Side-chain swaps in a minibinder against a DUF4259 domain-containing protein

The target, a DUF4259 domain-containing protein from Bacillota or possibly one domain of it, has the sequence: MGCWGITAFESDTGLDTVDFIRSKLPENGMLELEKIIEEMRQKEWCVPEVTDLASHTGPMALAEMIVKFQDEDISDMDYDGEWAANQNKFSKVKSFTVTGESVQWLRNYLAHALGCIKEEAELAANSDRKWGGWFEEEDWNGWQEHMSMLISRMDSILMSQEDDLIPSKEQTSGPVMGEIS

The starting 64-residue minibinder has the sequence: SRLSLLMMIAFEDGKAYLFKVRNEDTGEVRNYIIKRSEIDKLPEDLRELAKANVEAIDKAKAAN

Computed backbone of the complex, before any changes:
């Protein structure tokens, strides 16, 4: 019981989170994630304090799910195959709604948890203590890159709110509005 | 044309929305960012879809 990889889907708590969300899937295929997130945030097993030395794979699983919906790559979320072939399948979800406020919370949670774990890893190394995390030392860099990717994807969603994609008149000039890359 | 809503994100406490939409005839995916007051500026095919999803979020928030 624990973690066997760098993704939330490679963890017991991550898969438990996915199962929890699957238990809430609507019959009409319109997944309104906001209520589910509110329930998750009330459950310490799923969303522990950011300072806890826990895997934080519940919020990671939520972020990975959002990314998978953005990438239209949701088949991996139906990991139990034929046992769930006709019930509670993400492949039956037709639309996915969430609020920017929840995405902002999730982004901030992941960033703070990453910061806390990095501090603990530095303290352990400086004090000759064992790793304090659930990840293998060989997975440490991959895990940090994965967390950074999830944070970046949440930031990308939040940044898109600031774009004006429906102008009152045409935008014929095509300036690159790159900020920092 | 047939449009599928892939994702909707509500911002600013329901004052602005992002709609990620696929055109099922072409496979093209486009994002539409609108303010609640600007829903009529969407392409006509998207206006009813947008209104339905906005109403669904409003109802979900009112139920809680």
């Amino acid at each position: 019981m624990g973690c066997w990889g760098i993704t939330a889907f490679e963890s017991d708590t991550g898969l438990d989170t996915v199962d929890f969300i699957r238990s809430k899937l609507p019959e009409n295929g319109m997944l309104e994630l906001e209520k589910i997130i509110e329930e998750m945030r009330q459950k310490e097993w799923c969303v522990p304090e950011v300072t806890d030395l826990a895997s934080h794979t519940g919020p990671m699983a939520l972020a990975e799910m959002i990314v998978k919906f953005q990438d239209e790559d949701i088949s991996d979320m139906d990991y139990d195959g034929e046992w769930a072939a006709n019930q509670n399948k993400f492949s039956k979800v037709k639309s996915f709604t969430v609020t920017g406020e929840s995405v902002q919370w999730l982004r901030n949670y992941l960033a703070h948890a990453l910061g806390c774990i990095k501090e603990e890893a530095e303290l352990a190394a400086n004090s000759d203590r064992k790793w304090g995390g659930w990840f293998e030392e060989e997975d440490w860099n991959g895990w940090q890159e994965h967390m950074s990717m999830l944070i970046s994807r949440m930031d990308s969603i939040l940044m898109s709110q600031e774009d004006d994609l429906i102008p009152s008149k045409e935008q014929t000039s095509g300036p690159v509005m790159g900020e920092i890359s | 044309s047939r449009l599928s809503l892939l994702m909707m994100i509500a911002f600013e406490d329901g004052k602005a929305y992002l709609f990620k939409v696929r055109n099922e005839d072409t496979g093209e995916v486009r994002n539409y960012i609108i303010k609640r007051s600007e829903i009529d500026k969407l392409p006509e095919d998207l206006r009813e879809l947008a209104k339905a999803n906005v109403e669904a979020i409003d109802k979900a928030k009112a139920a809680n």

The site centers on a target strand spanning Ser95 to Thr99. The binder's first strand pairs with it, with Leu6, Met8 and Ala10 making backbone hydrogen bonds to target Phe96, Val98 and Gly100. The binder's second strand reaches target Gln70 and Glu72, its third meets the loop around target Asp163, and its helix rests against target Met30 and Thr97. All structures and outcomes here are computed, with no experimental confirmation. Each variant is compared with the working design, meaning the best one so far, and residues belong to the binder unless marked as the target's.

The first variant is Leu5→Gln/Ala56→Lys. Leu5, in the first strand, rests on target Ser95, while Ala56, in the helix, grazes target Met30 and Glu32. If these swaps are introduced, binding is predicted to weaken. No reliable bound arrangement emerges, so neither swap can be singled out.

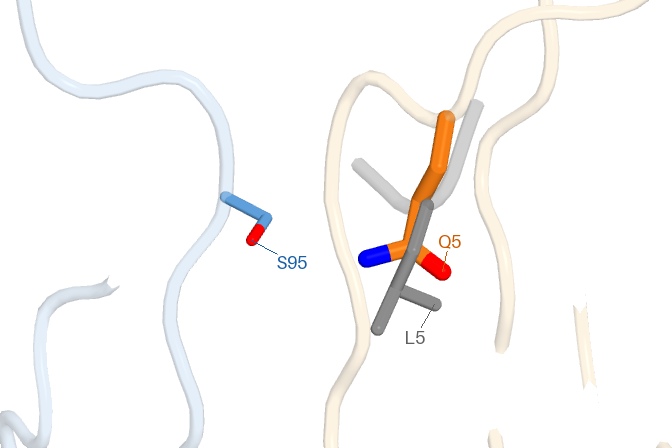
Leu5→Gln beside target Ser95, with the old side chain in gray, the new one in orange and the target residue in blue. Each close-up shows one of several predicted models, with close polar atoms joined by dashes; the discussion ignores those that don't recur across predictions.

Glu12→Tyr/Arg22→Tyr replaces a loop residue that skims target Glu101 and Gln161 and a second-strand residue that forms a salt bridge with target Glu72. Incorporating the pair is expected to reduce affinity. The binder can no longer be placed with confidence. Losing the salt bridge is a plausible cause, although that swap is not tested alone.

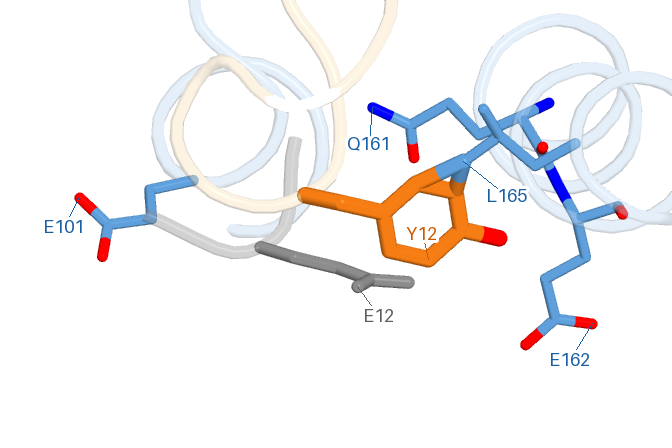
Glu12→Tyr with target Glu101, Gln161, Glu162 and Leu165.

Leu42→Tyr alters a loop position that has no consistent contact with the target. Per the model, it probably does not alter affinity. The binder shifts, Ile33 meets target Asp164, and the tyrosine brushes target Gln171, presumably too lightly to matter. The starting sequence remains the working design.

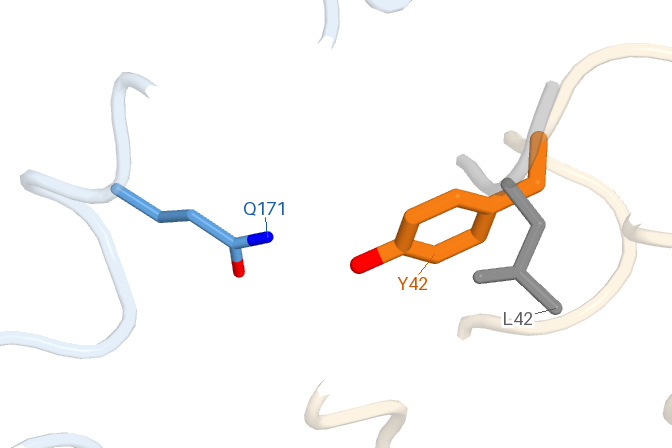
Leu42→Tyr near target Gln171, with the old binder laid onto the new pose.

Ile33→Asn changes a third-strand residue lying against target Asp163 and Leu165. The swap enhances predicted affinity and is carried forward. Asn33 rests against target Gln161, hydrogen-bonds to the backbone of target Gln161 and Asp164, and pairs its own backbone with that of target Ile166, while Leu6 loses contact with target Glu72. A short amide seems to suit this loop, whose backbone offers hydrogen bonds that an isoleucine side chain cannot make.

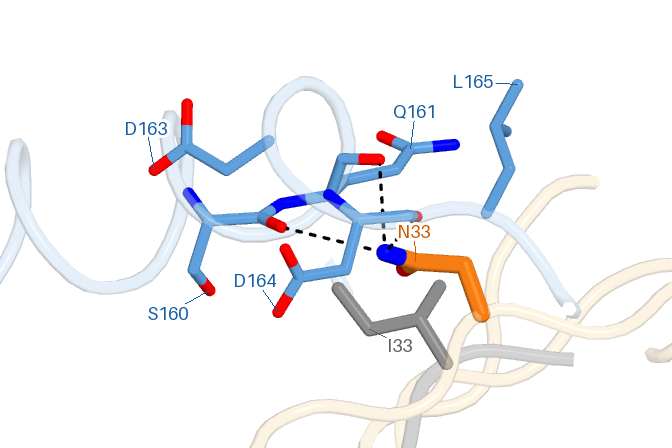
Ile33→Asn with target Ser160, Gln161, Asp163, Asp164 and Leu165.

Phe11→Tyr/Asn33→Met replaces that asparagine along with a first-strand ring that sits against target Gly100 and Gln161. Put simply, the binder is predicted to stick far less tightly. No dependable complex is obtained. Methionine cannot reproduce the amide's hydrogen bonds, but the added hydroxyl at position 11 could also be responsible.

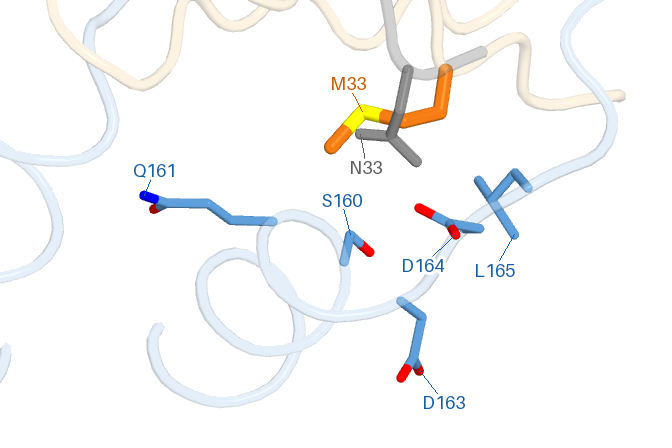
Asn33→Met with target Ser160, Gln161, Asp163, Asp164 and Leu165.

In Ala10→Val/Ala60→Leu, the strand alanine bonds through its backbone to target Val98 and Gly100, and the helix alanine only just reaches target Glu32 and Lys35. Against the target, the pair makes for a better predicted binder, and both swaps are kept. Val10 preserves the backbone bonds and adds packing against target Thr99, whereas Leu60 remains peripheral. Lys20 gains a hydrogen bond to the backbone of target Gln70, while Ile9 leaves target Thr99 and Asn53 leaves target Thr97. Valine's preference for strands may help, but the two swaps are not separated.

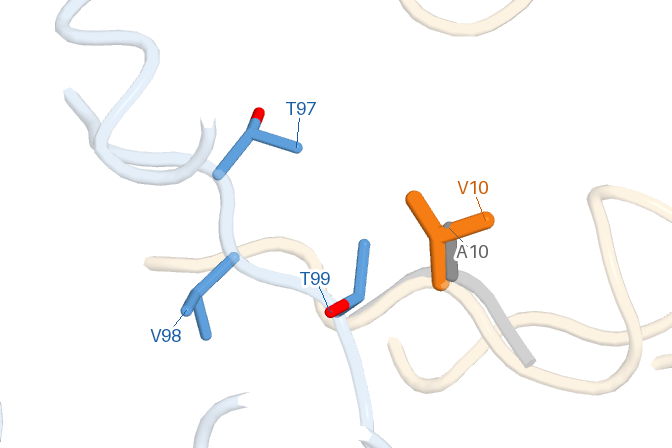
Ala10→Val with target Thr97, Val98 and Thr99.

Ile9→Val/Leu42→Tyr shortens a first-strand side chain touching target Val98 and Ile157 and revisits the loop position that lacks a partner. If both are introduced, binding is predicted to improve, and they join the working design. The binder shifts, Val9 keeps those contacts and adds target Thr99, and Asn33 stops packing against target Gln161. Tyr42 makes no lasting contact and was neutral earlier, which points toward a better fit by the smaller valine, although the background has since changed.

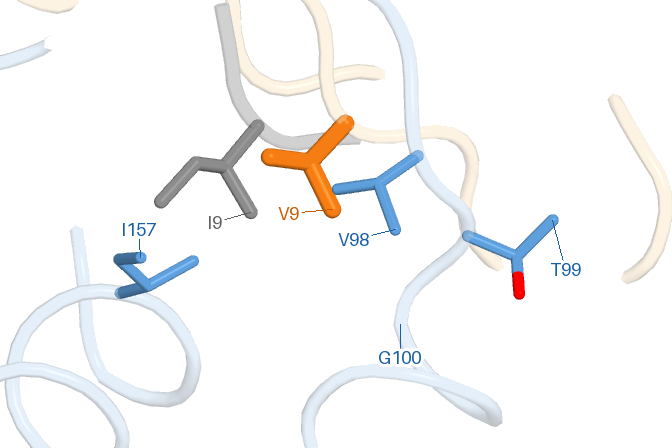
Ile9→Val with target Val98, Thr99, Gly100 and Ile157.

Phe19→Tyr adds a hydroxyl to a second-strand residue with no regular target contact. Incorporating it is expected to reduce affinity. Tyr19 finds no partner either, but the binder moves: Phe11 gains target Leu158, Leu5 loses target Ser95, and Ile57 loses target Thr97. The effect is probably indirect, perhaps through the binder's own packing.

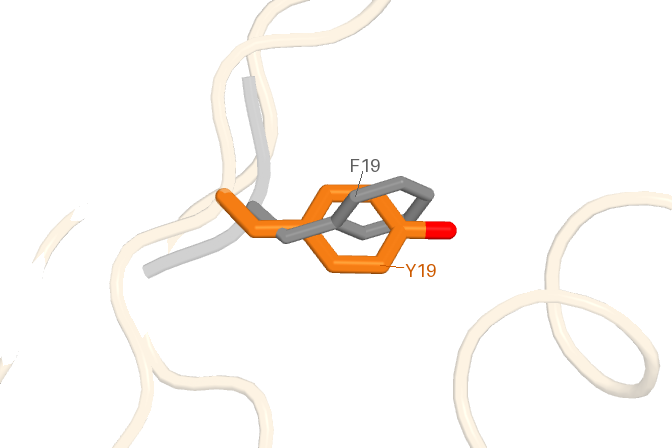
Phe19→Tyr with the old binder laid onto the new pose and no target residue close enough to draw.

Asn33→Gln lengthens the amide side chain, which at this stage hydrogen-bonds to target Ser160. Per the model, affinity probably stays about the same, and Asn33 is retained. In a shifted pose, glutamine only skims target Ser160, Gln161, Glu162 and Leu165, suggesting that this particular hydrogen bond is dispensable.

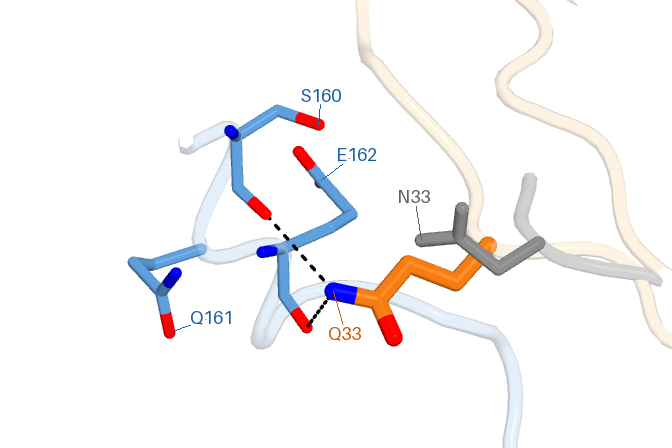
Asn33→Gln with target Ser160, Gln161 and Glu162.

Val10→Leu/Ile57→Lys changes the strand residue touching target Thr99 and a helix residue touching target Glu32 and Thr97. The double swap is neutral with respect to predicted affinity and is not kept. Leu10 holds the backbone bonds and covers target Thr97 and Thr99, while Lys57 retains the isoleucine's contacts and adds salt bridges to target Glu32 and Glu34. As the binder shifts, Leu60 gains target Met30 and Val9 loses target Thr99. The salt bridges may barely repay the cost of drawing charges out of water, or the swaps may offset each other.

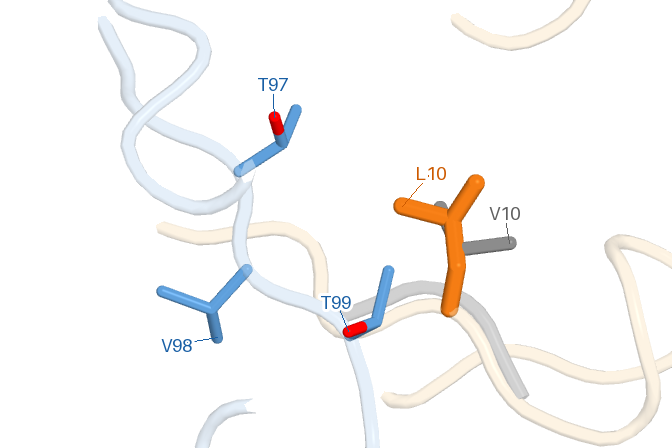
Val10→Leu with target Thr97, Val98 and Thr99, the old binder laid onto the new pose.

Glu12→Lys/Val21→Lys alters the loop residue that grazes target Glu101 and a second-strand residue without a stable target contact. Put simply, this binder is expected to stick much less tightly. It has no trustworthy placement, so contacts cannot explain the result. If Val21 faces the binder's core, a charge there could disrupt the fold.

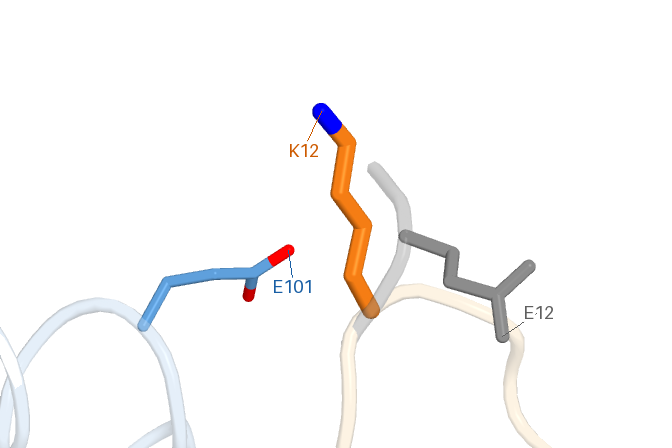
Glu12→Lys beside target Glu101.

Asn31→Thr changes a third-strand residue in slight contact with target Asp163. Against the target, it makes for an essentially unchanged binder in the prediction and is set aside. The pose moves and threonine has no persistent partner, so the original contact likely contributes little.

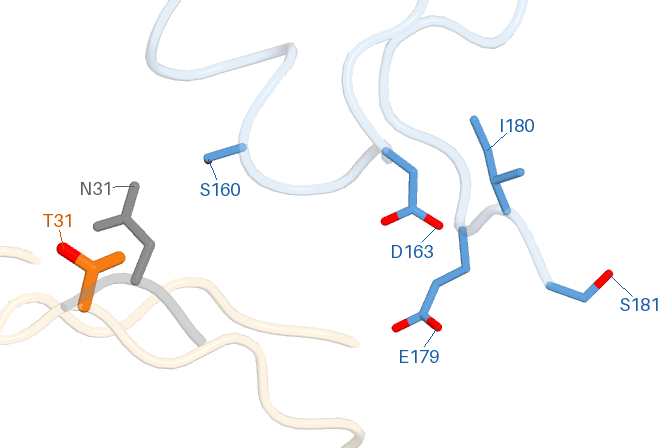
Asn31→Thr with target Ser160, Asp163, Glu179, Ile180 and Ser181.

Met7→Leu replaces a first-strand side chain nestled against target Gln70 and Phe96. If it is introduced, binding is predicted to weaken greatly. Leu7 keeps only target Phe96, the binder shifts, and Leu5 comes away from target Ser95. The longer, flexible methionine probably fits a space that branched leucine cannot fill in the same way.

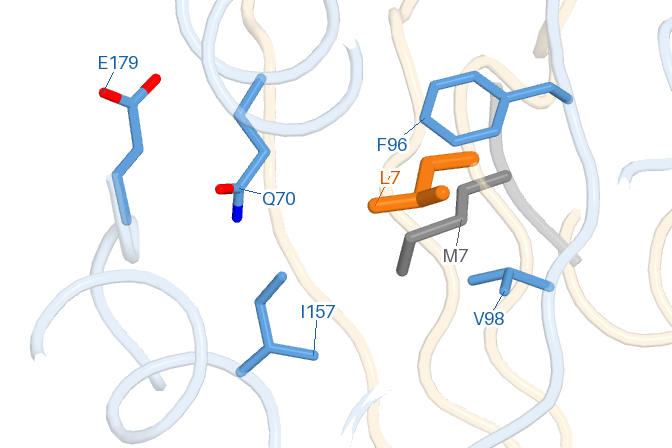
Met7→Leu with target Gln70, Phe96, Val98, Ile157 and Glu179.

Arg30→Val removes a third-strand charge that lightly brushes target Asp164. Incorporating it is not expected to alter affinity, and Arg30 stays. In the shifted complex, Val30 meets target Lys169 and Tyr42 meets target Pro167, while Leu5 loses target Ser95 and Ile57 loses target Thr97. These gains and losses may cancel.

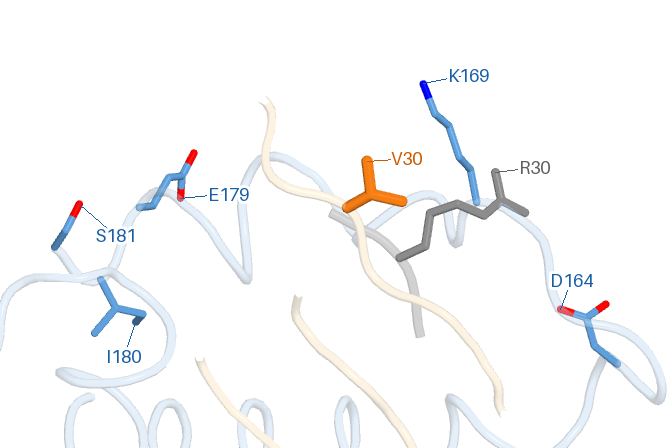
Arg30→Val with target Asp164, Lys169, Glu179, Ile180 and Ser181.

Leu6→Tyr/Val21→Leu enlarges two strand residues. Leu6 touches target Glu72 and pairs with the backbone of target Phe96, while Val21 has no firm target contact. Per the model, the pair probably lowers affinity sharply. Tyr6 keeps both interactions and adds target Phe69 and Gln70 in a shifted pose, and Leu21 still lacks a partner. The contacts do not explain the drop, though crowding by either larger side chain might.

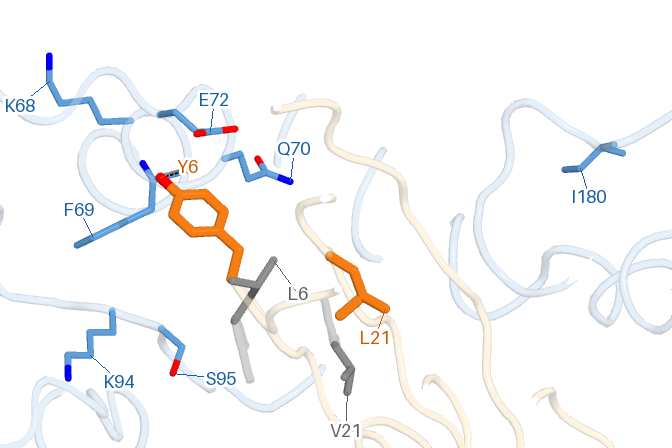
Leu6→Tyr/Val21→Leu with target Lys68, Phe69, Gln70, Glu72, Lys94, Ser95 and Ile180.

In Val10→Asp/Lys20→His, the valine lies against target Thr99 within the strand pairing, and the second-strand lysine touches target Gln70 and hydrogen-bonds to its backbone. The swaps are neutral with respect to computed affinity and are not adopted. Both new residues preserve these interactions, and a shift brings Met7, Phe11 and Asn33 against target Ile157, Leu158 and Gln161, respectively. Position 10 may be tolerant because its hydrogen bonds use the backbone.

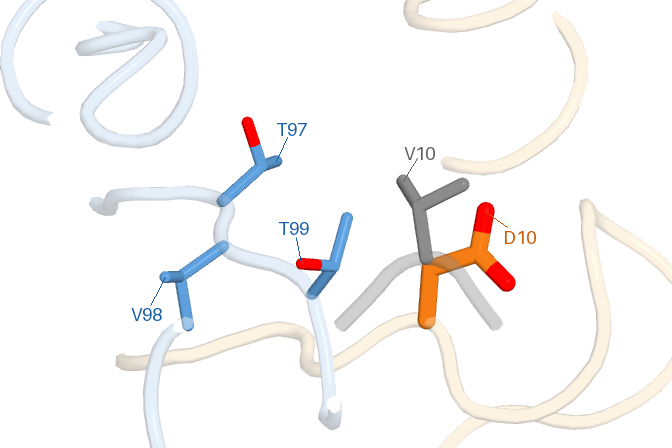
Val10→Asp with target Thr97, Val98 and Thr99.

Arg30→Ile returns to the arginine that skims target Asp164. Put simply, the binder is predicted to stick much as before, and the working design stands. Ile30 has no steady partner, and a shift separates Leu5, Val9 and Ile57 from target Ser95, Thr99 and Thr97, respectively. The contacts leave unclear why these losses cost so little.

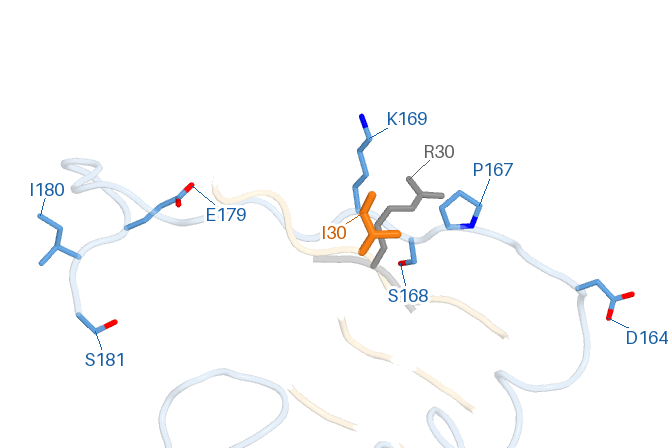
Arg30→Ile with target Asp164, Pro167, Ser168, Lys169, Glu179, Ile180 and Ser181.

Ile57→Trp enlarges the helix residue resting on target Glu32 and Thr97. Against the target, it makes for a better predicted binder and is kept. The binder shifts, and the tryptophan lies across target Glu34, Thr97 and Thr99. Its broad ring probably covers this face of the target strand better than isoleucine or lysine does.

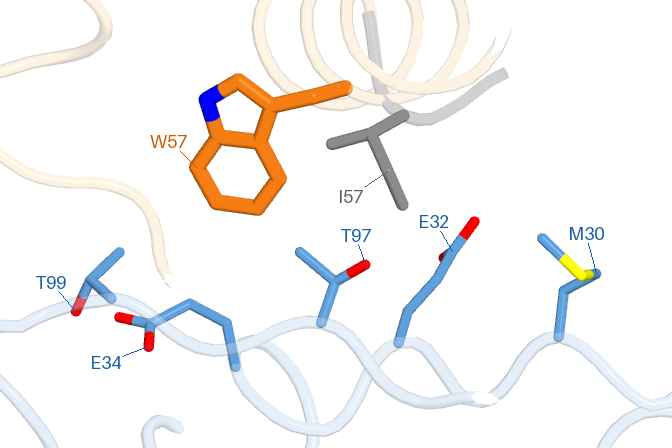
Ile57→Trp with target Met30, Glu32, Glu34, Thr97 and Thr99.

The best design overall carries Ile9→Val/Ala10→Val/Ile33→Asn/Leu42→Tyr/Ile57→Trp/Ala60→Leu. It ranks far above the start, has a confidently predicted interface, and reads: SRLSLLMMVVFEDGKAYLFKVRNEDTGEVRNYNIKRSEIDKYPEDLRELAKANVEAWDKLKAAN

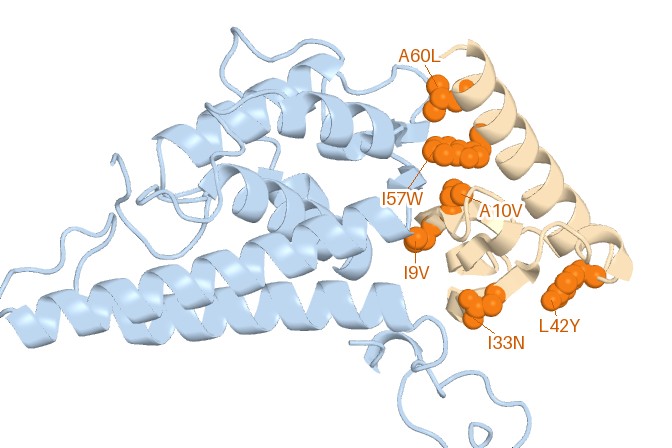
The whole final complex, with the target in pale blue, the binder in pale orange and side chains that differ from the start as orange spheres.

The predictions favor a binder strand whose backbone at positions 6, 8 and 10 pairs with target Phe96, Val98 and Gly100. Along it, they favor flexible methionine at 7 against target Phe96 and support valine at 9 and 10, although each valine arrives with another swap and position 10 also accepts leucine or aspartate in paired swaps. On the helix, they favor a large aromatic at 57 over target Glu34, Thr97 and Thr99. At 33 an amide is preferred to isoleucine, though its contacts do not persist in the final complex. The best design also retains Leu5 against target Ser95, Phe11 against target Gly100 and the salt bridge from Arg22 to target Glu72, while positions 30, 31 and 42 appear permissive.

The predictions argue against leucine at 7 and tyrosine at 19. With less certainty, because the swaps come in pairs, they also disfavor tyrosine at 6, 11 or 22, glutamine at 5, methionine at 33, lysine at 56, and replacing Glu12 or Val21. Extra contacts or salt bridges alone do not reliably improve predicted binding to this target.